Substitutions in a minibinder against RuvC

The target is the crossover junction endodeoxyribonuclease RuvC from Ferrimicrobium.

Target sequence: MTVVLGVDPGLKRVGYSVLEQTNSGIGLRCAGLIATDPTVPLGERLADIFGSVDDIIREYRPSQLVLERILFAKNVTSALLVAQAVGVIKLAGARHGLEASEIGANQVKLALSGDGHASKAQMKKMVVLLLGLHRAPEPADVSDAIAIAYAHLSGDWSRS

Starting binder, the first reference: NDFAGLSPEQAEERREWRAEVRRELEESQRIAREWGAPGEFYRATPRRVGGSILLKWAPLPPEEIPQ

Computed backbone of the complex, before any changes:
């Protein structure tokens, strides 16, 4: 039995999900969004992200932490701010003995859909199908975080 | 006062952010009432963490599921 915390990192919005793998398959324990106030200083927003992730880890006791890898290609300033949030999320994990893994966006898409370039609509459909949901979670950050955790578990449990 | 010490621009920005988060929470709660596999129901709840909001979706225990 494996419990994974998956994170779609950001500063204003951080998506998260906690998935559990058992002999009967992969189930959703929780998922959600951390929304930080853009009018407060950066340090306070980062502290809120840390506190939120710390709370989630204490409640759900995941044994694995996975984050989506950041791309720096187009907006270096935004990427640097998100990298600070990534650092805070990794710190929260480390305080609980979790070493963070990273997964690329194309790897997530390939794992869920078989197409490394799957559209957002395709990814939402795959999350619904694979988790047995009636409809896609909203906002999209939530389904993105579920996809990240699912992709990580798919790689892990392929080993015997 | 939640807006004390903010410039007019900052106050408008916080107001817009709060409205956005409220819309997303309301939509999430609407969807959560229909969300899940047969026999599963979810609850969407807000929680404050400092000045930020954590929105959580989690399945209901079987005993809390409406018949």

All structures and binding effects here are computed, and only experiments could confirm them.

Binder L54 lies against target Y16, I34, S52 and I56. What impact does L54P have on binding strength?

Result: Predicted binding strength falls sharply, and the variant cannot be placed reliably on the target. Proline probably both removes hydrophobic packing and distorts the binder's second strand, which pairs with a target strand.

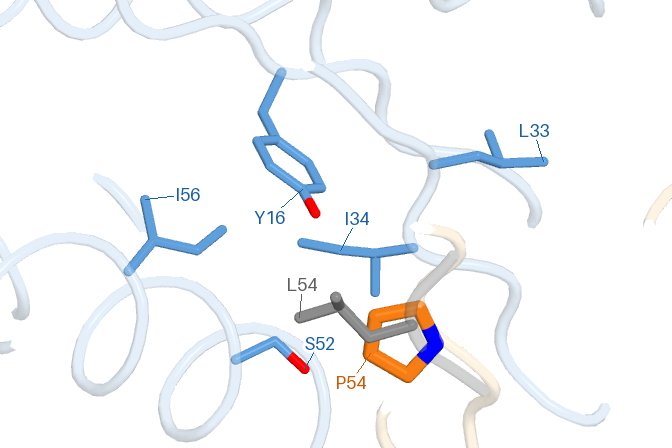
L54P with target Y16, L33, I34, S52 and I56, showing the old side chain in gray, the new one in orange and target residues in blue. Throughout, dashed lines are the polar contacts of just the one model drawn; only those that persist from model to model count as bonds in the text.

Binder W57 pairs its backbone with target A31 and rests against A31 and V142. Which binds more tightly, the W57H variant or the reference?

Result: Neither; they are predicted to be equivalent, so the reference stays. Histidine keeps both A31 interactions but loses V142. The preserved backbone pairing may be why the smaller ring is tolerated.

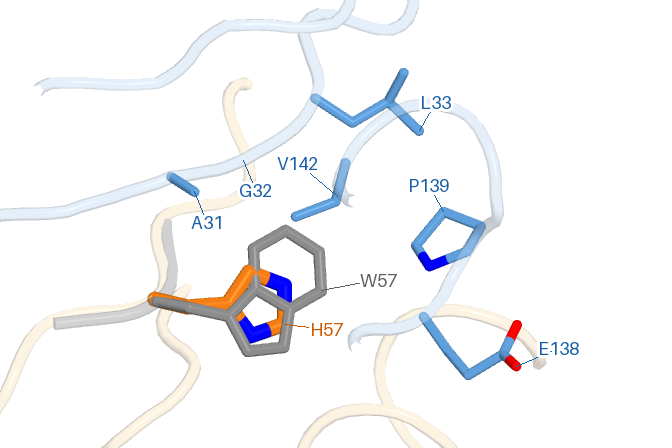
W57H with target A31, G32, L33, E138, P139 and V142.

Binder A58, on the second strand, only grazes target R29, C30 and Y60. What happens to binding with A58L?

Result: Predicted binding gets weaker. Leucine merely brushes C30 and Y60, while binder L54 loses contact with target S52, and binder K56 with target C30. The branched side chain may nudge the strand without gaining anything in return.

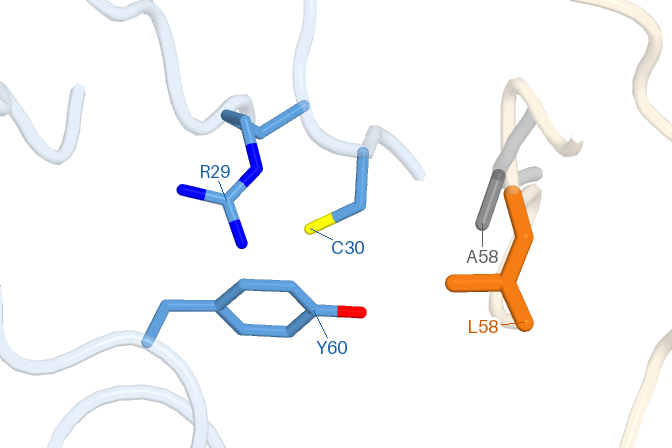
A58L with target R29, C30 and Y60.

Binder S52, on the second strand, touches target T36 and hydrogen-bonds to target D48 through both backbone and side chain. Were the binder to carry S52D, how would it fare?

Result: Likely far worse than the reference, with no dependable bound structure predicted. Aspartate replaces a hydrogen-bond donor with a negative charge, which D48 presumably repels.

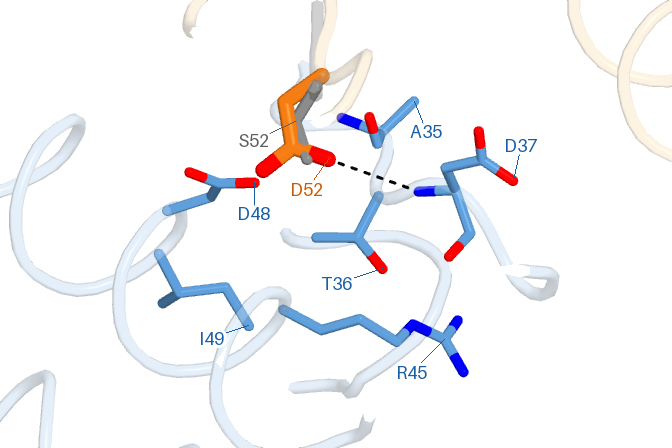
S52D with target A35, T36, D37, R45, D48 and I49.

Binder G51, in the loop before the second strand, hydrogen-bonds through its backbone to target D48. How does G51K affect binding strength?

Result: Predicted binding strength is essentially unaffected, and glycine stays. Lysine keeps that bond, touches target V40 and forms a salt bridge with target E44. Such surface contacts may only just repay the cost of restraining a flexible side chain.

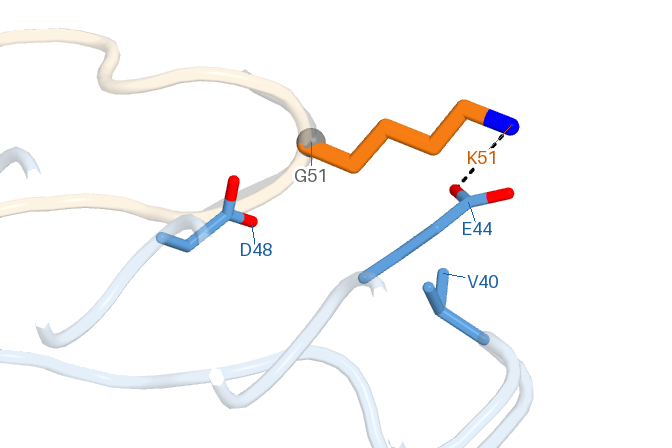
G51K with target V40, E44 and D48.

Binder R47, on the first strand, forms a salt bridge with target D55. Between the R47H variant and the reference, which binds more tightly?

Result: Neither has a predicted advantage, so arginine remains. Histidine makes no lasting target contact, suggesting that this salt bridge contributes little overall.

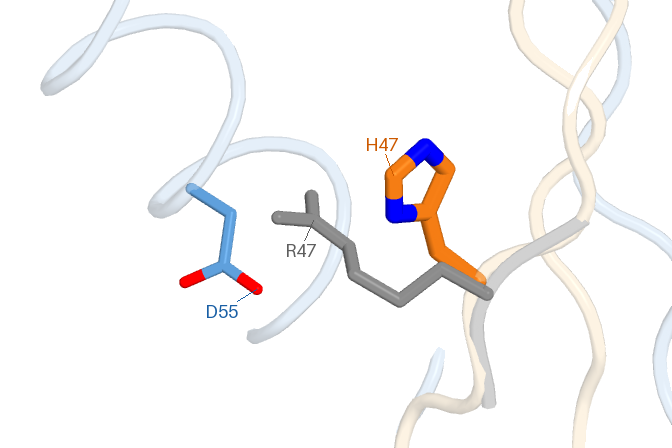
R47H with target D55.

Binder Y42, on the first strand, makes only glancing contact with target L28. What happens if we go with Y42R?

Result: Modelled binding weakens, and no trustworthy bound arrangement emerges. A charge may be unwelcome beside the nonpolar L28, though so faint an original contact explains little.

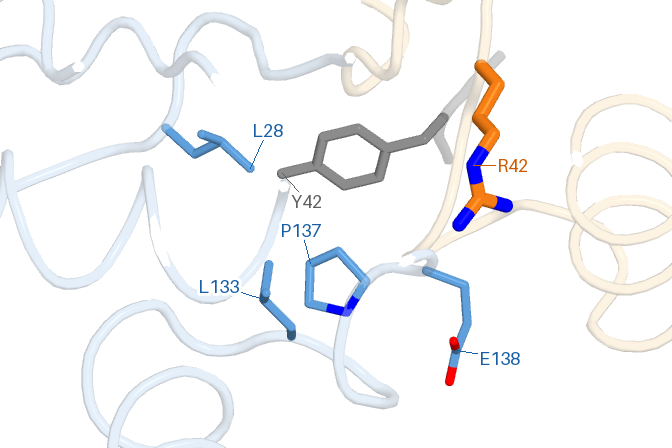
Y42R with target L28, L133, P137 and E138.

Binder P38, at the end of the first helix, has no consistent contact with the target. How would a binder carrying P38H fare?

Result: Far better in the prediction, and this variant becomes the reference. H38 settles against H134 in a target loop. Binder E34 and W35 now touch H134 too, with E34 adding a hydrogen bond, although W35 leaves target L28. The gain plausibly comes from the new ring contact and from the helix end adjusting once proline is gone.

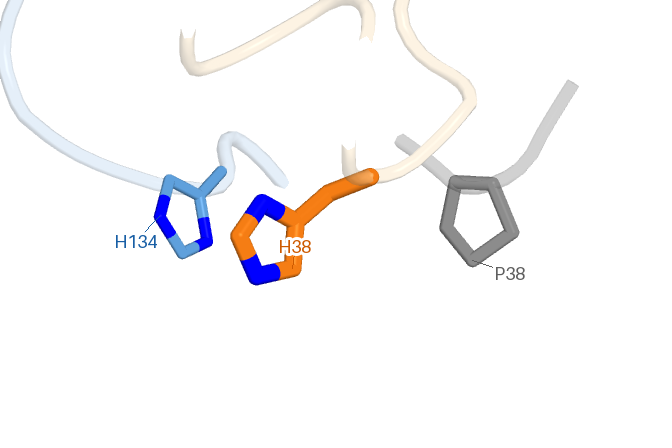
P38H with target H134, the old binder overlaid on the new pose.

Binder A58 sits at the fringe of target R29, C30 and Y60. What is the impact of A58E on binding strength?

Result: Computed binding strength is about the same, and alanine is retained. Glutamate lies near the like-charged target E59 without an evident penalty, perhaps because it can remain solvated at the edge of the interface.

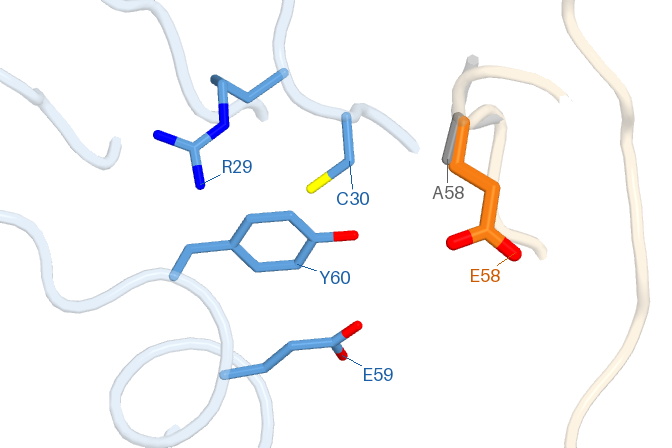
A58E with target R29, C30, E59 and Y60.

Binder G50, in the loop between the strands, scarcely reaches target D48. Which holds the target more tightly, the G50Y variant or the reference?

Result: The reference does, by a wide predicted margin. Tyrosine leans on D48, but binder V49 loses its packing there, binder G51 loses its backbone bond, and the salt bridge from binder R47 to target D55 breaks. The turn probably needs glycine's backbone freedom to fit around D48.

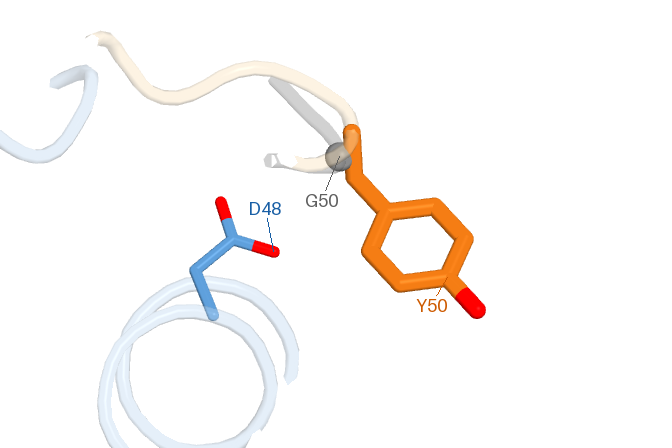
G50Y with target D48.

Binder W17, on the first helix, covers target A35, T36, D37 and P38 and hydrogen-bonds to the T36 backbone. What happens to binding with W17M?

Result: It is predicted to get much weaker, and the binder's placement becomes uncertain. Methionine is hydrophobic, but it lacks the broad ring and the NH donor that this patch appears to need.

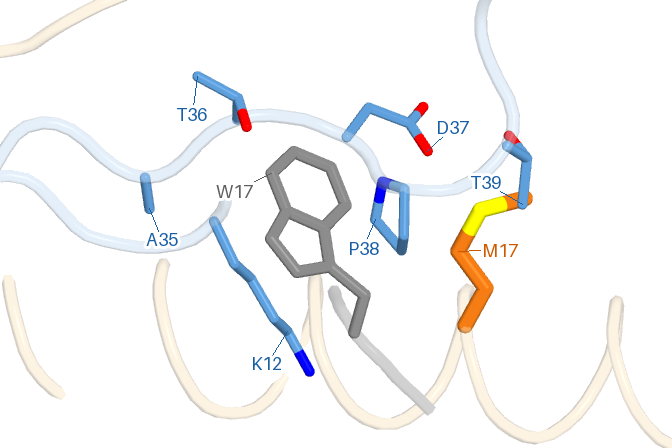
W17M overlaid on the earlier design's pose, with target K12, A35, T36, D37, P38 and T39.

Binder E34, on the first helix, touches and hydrogen-bonds to target H134 and forms a salt bridge with target R135. Were the binder to carry E34D, how would it compare?

Result: It is expected to be on par with the reference, which is kept. The shorter aspartate loses H134 but still pairs with R135, so glutamate's extra reach seems dispensable.

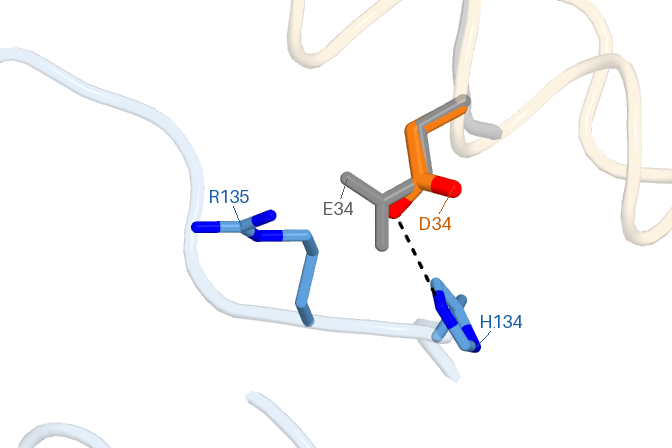
E34D with target H134 and R135.

Binder E24, midway along the first helix, forms a salt bridge with target R13 and rests on target P139. What does E24L do to binding strength?

Result: Predicted binding strength decreases. Leucine touches both residues but cannot pair with the arginine's charge, the likeliest cause. Contacts also shift elsewhere: binder L55 gains target L33, while binder L54 loses target I34 and S52.

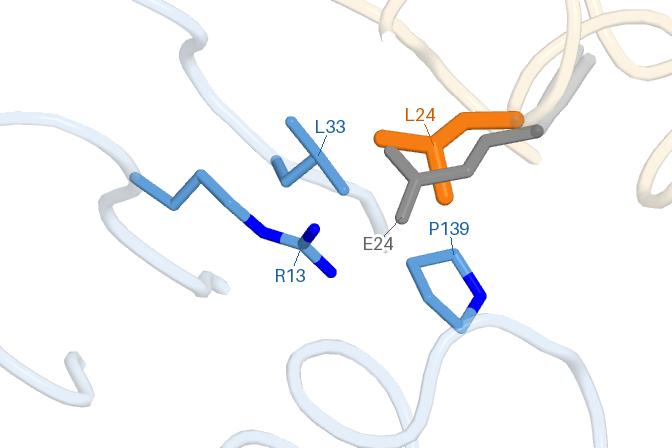
E24L with target R13, L33 and P139.

Binder L54 nestles among target Y16, I34, S52 and I56. Which binds more tightly, the L54W variant or the reference?

Result: The reference is predicted to bind far more tightly. Tryptophan hydrogen-bonds to Y16 and touches target Y16, D55 and I56, but gives up I34 and S52, while binder V49 comes off target D48. The ring is probably too large to sit where leucine does.

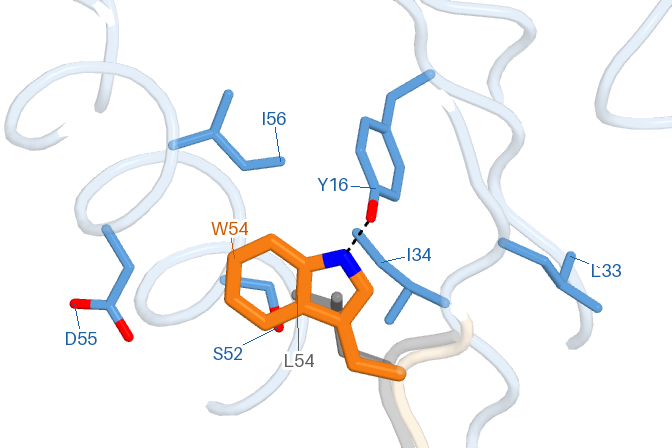
L54W with target Y16, L33, I34, S52, D55 and I56.

In the current reference, which carries P38H, binder Y42 lies against target L28. What happens to binding with Y42R in this setting?

Result: Modelled binding gets much weaker. Arginine finds no stable partner, and among other shifts, binder L54, K56 and W57 lose packing with target I34, C30 and P137, respectively. The aromatic ring may both cover a nonpolar spot and support the neighboring strand.

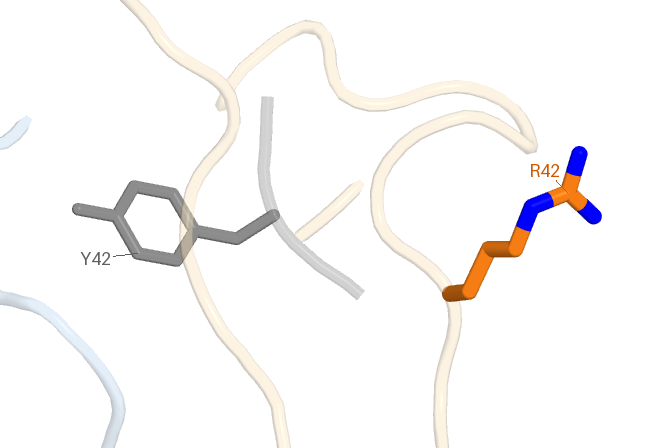
Y42R, the old binder overlaid on the new pose, with no target residue near enough to draw.

Binder W57 now touches target A31, P137 and V142, pairs its backbone with A31 and hydrogen-bonds to the backbone of target E138. How would the binder fare with W57Y?

Result: Better, according to the prediction, and this variant becomes the reference. Tyrosine keeps all these interactions except the packing on A31. Binder E34, E40 and Y42 gain contacts with target R135, H134 and L133, respectively, while binder E27 and S28 lose theirs with E138. A slimmer ring that still reaches V142 may let the binder settle better against this target loop.

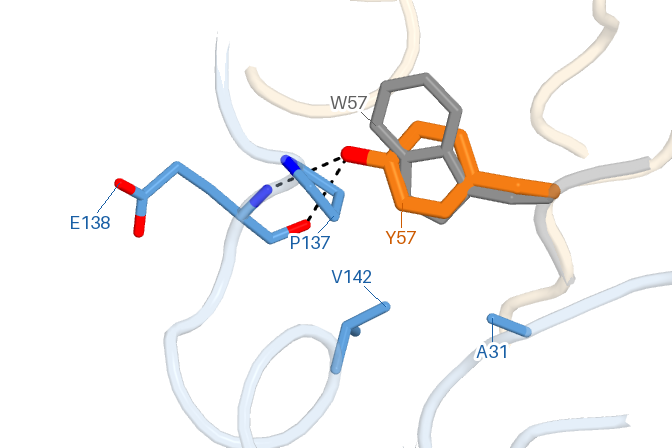
W57Y with target A31, P137, E138 and V142.

Binder I53, on the second strand, pairs backbone to backbone with target A35. What effect does I53V have on binding strength?

Result: Predicted binding strength is practically unchanged, and isoleucine stays. Valine makes the same bond, and both residues are beta-branched and suit a strand, so the missing carbon probably matters little.

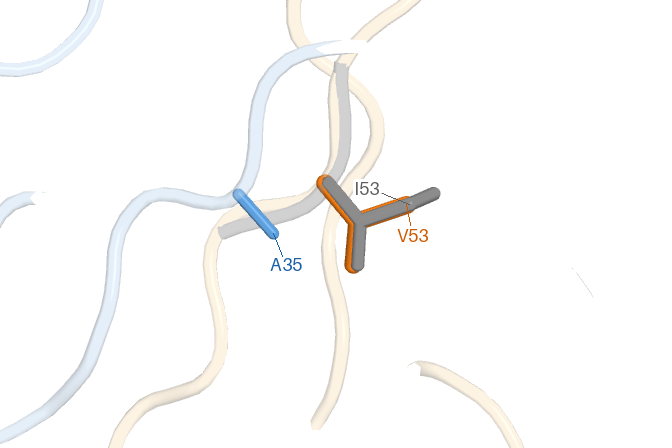
I53V with target A35.

Binder R14, on the first helix, touches target D37 and T39, with a salt bridge to the former and a hydrogen bond to the latter. Which binds more tightly, the R14H variant or the reference?

Result: Neither; they look equivalent in the prediction, and the reference stands. Histidine hydrogen-bonds to D37 and still touches T39, which may make up for the lost salt bridge.

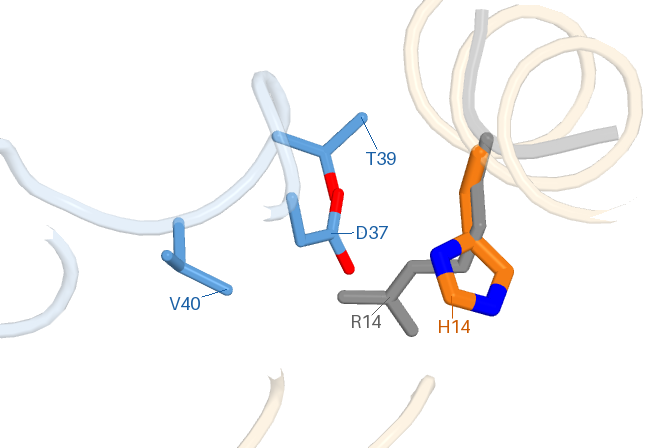
R14H with target D37, T39 and V40.

The best design of the series carries P38H+W57Y. It is predicted to bind far better than the start, with a confidently modelled interface.

Final sequence: NDFAGLSPEQAEERREWRAEVRRELEESQRIAREWGAHGEFYRATPRRVGGSILLKYAPLPPEEIPQ

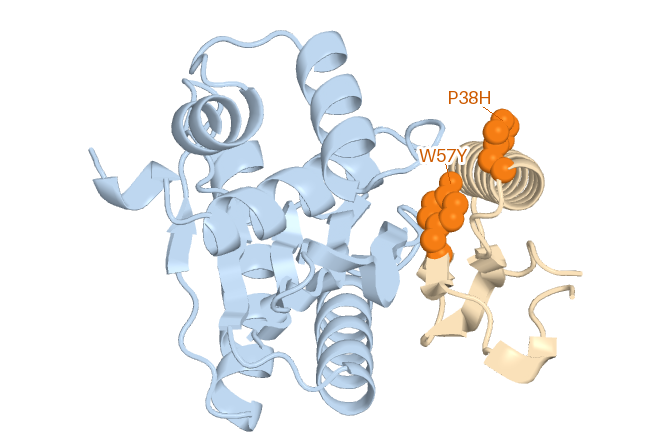
The final complex, with the target in pale blue, the binder in pale orange and the side chains changed by P38H+W57Y as orange spheres.

Against this target, the predictions favor a binder strand whose positions 53, 55 and 57 pair with the backbone of target A35, L33 and A31. Binder position 54 does best with a medium-sized hydrophobic side chain, leucine, and position 57 with tyrosine. Around target D48, they favor glycine at binder position 50 and a small hydrogen-bond donor, serine, at 52. On the binder's helix, they favor tryptophan at 17 over target A35 to P38, an acid at 24 facing target R13, and histidine at 38 against target H134. Binder position 42 prefers tyrosine to arginine beside target L28 and L133.

Binder positions 14, 34, 47, 51 and 53 tolerate the substitutions tried, with no predicted gain. The predictions argue against proline or a bulky ring at 54, a large residue at 50, a negative charge at 52, leucine at 58, and giving up the rings at 17 and 42 or the charge at 24.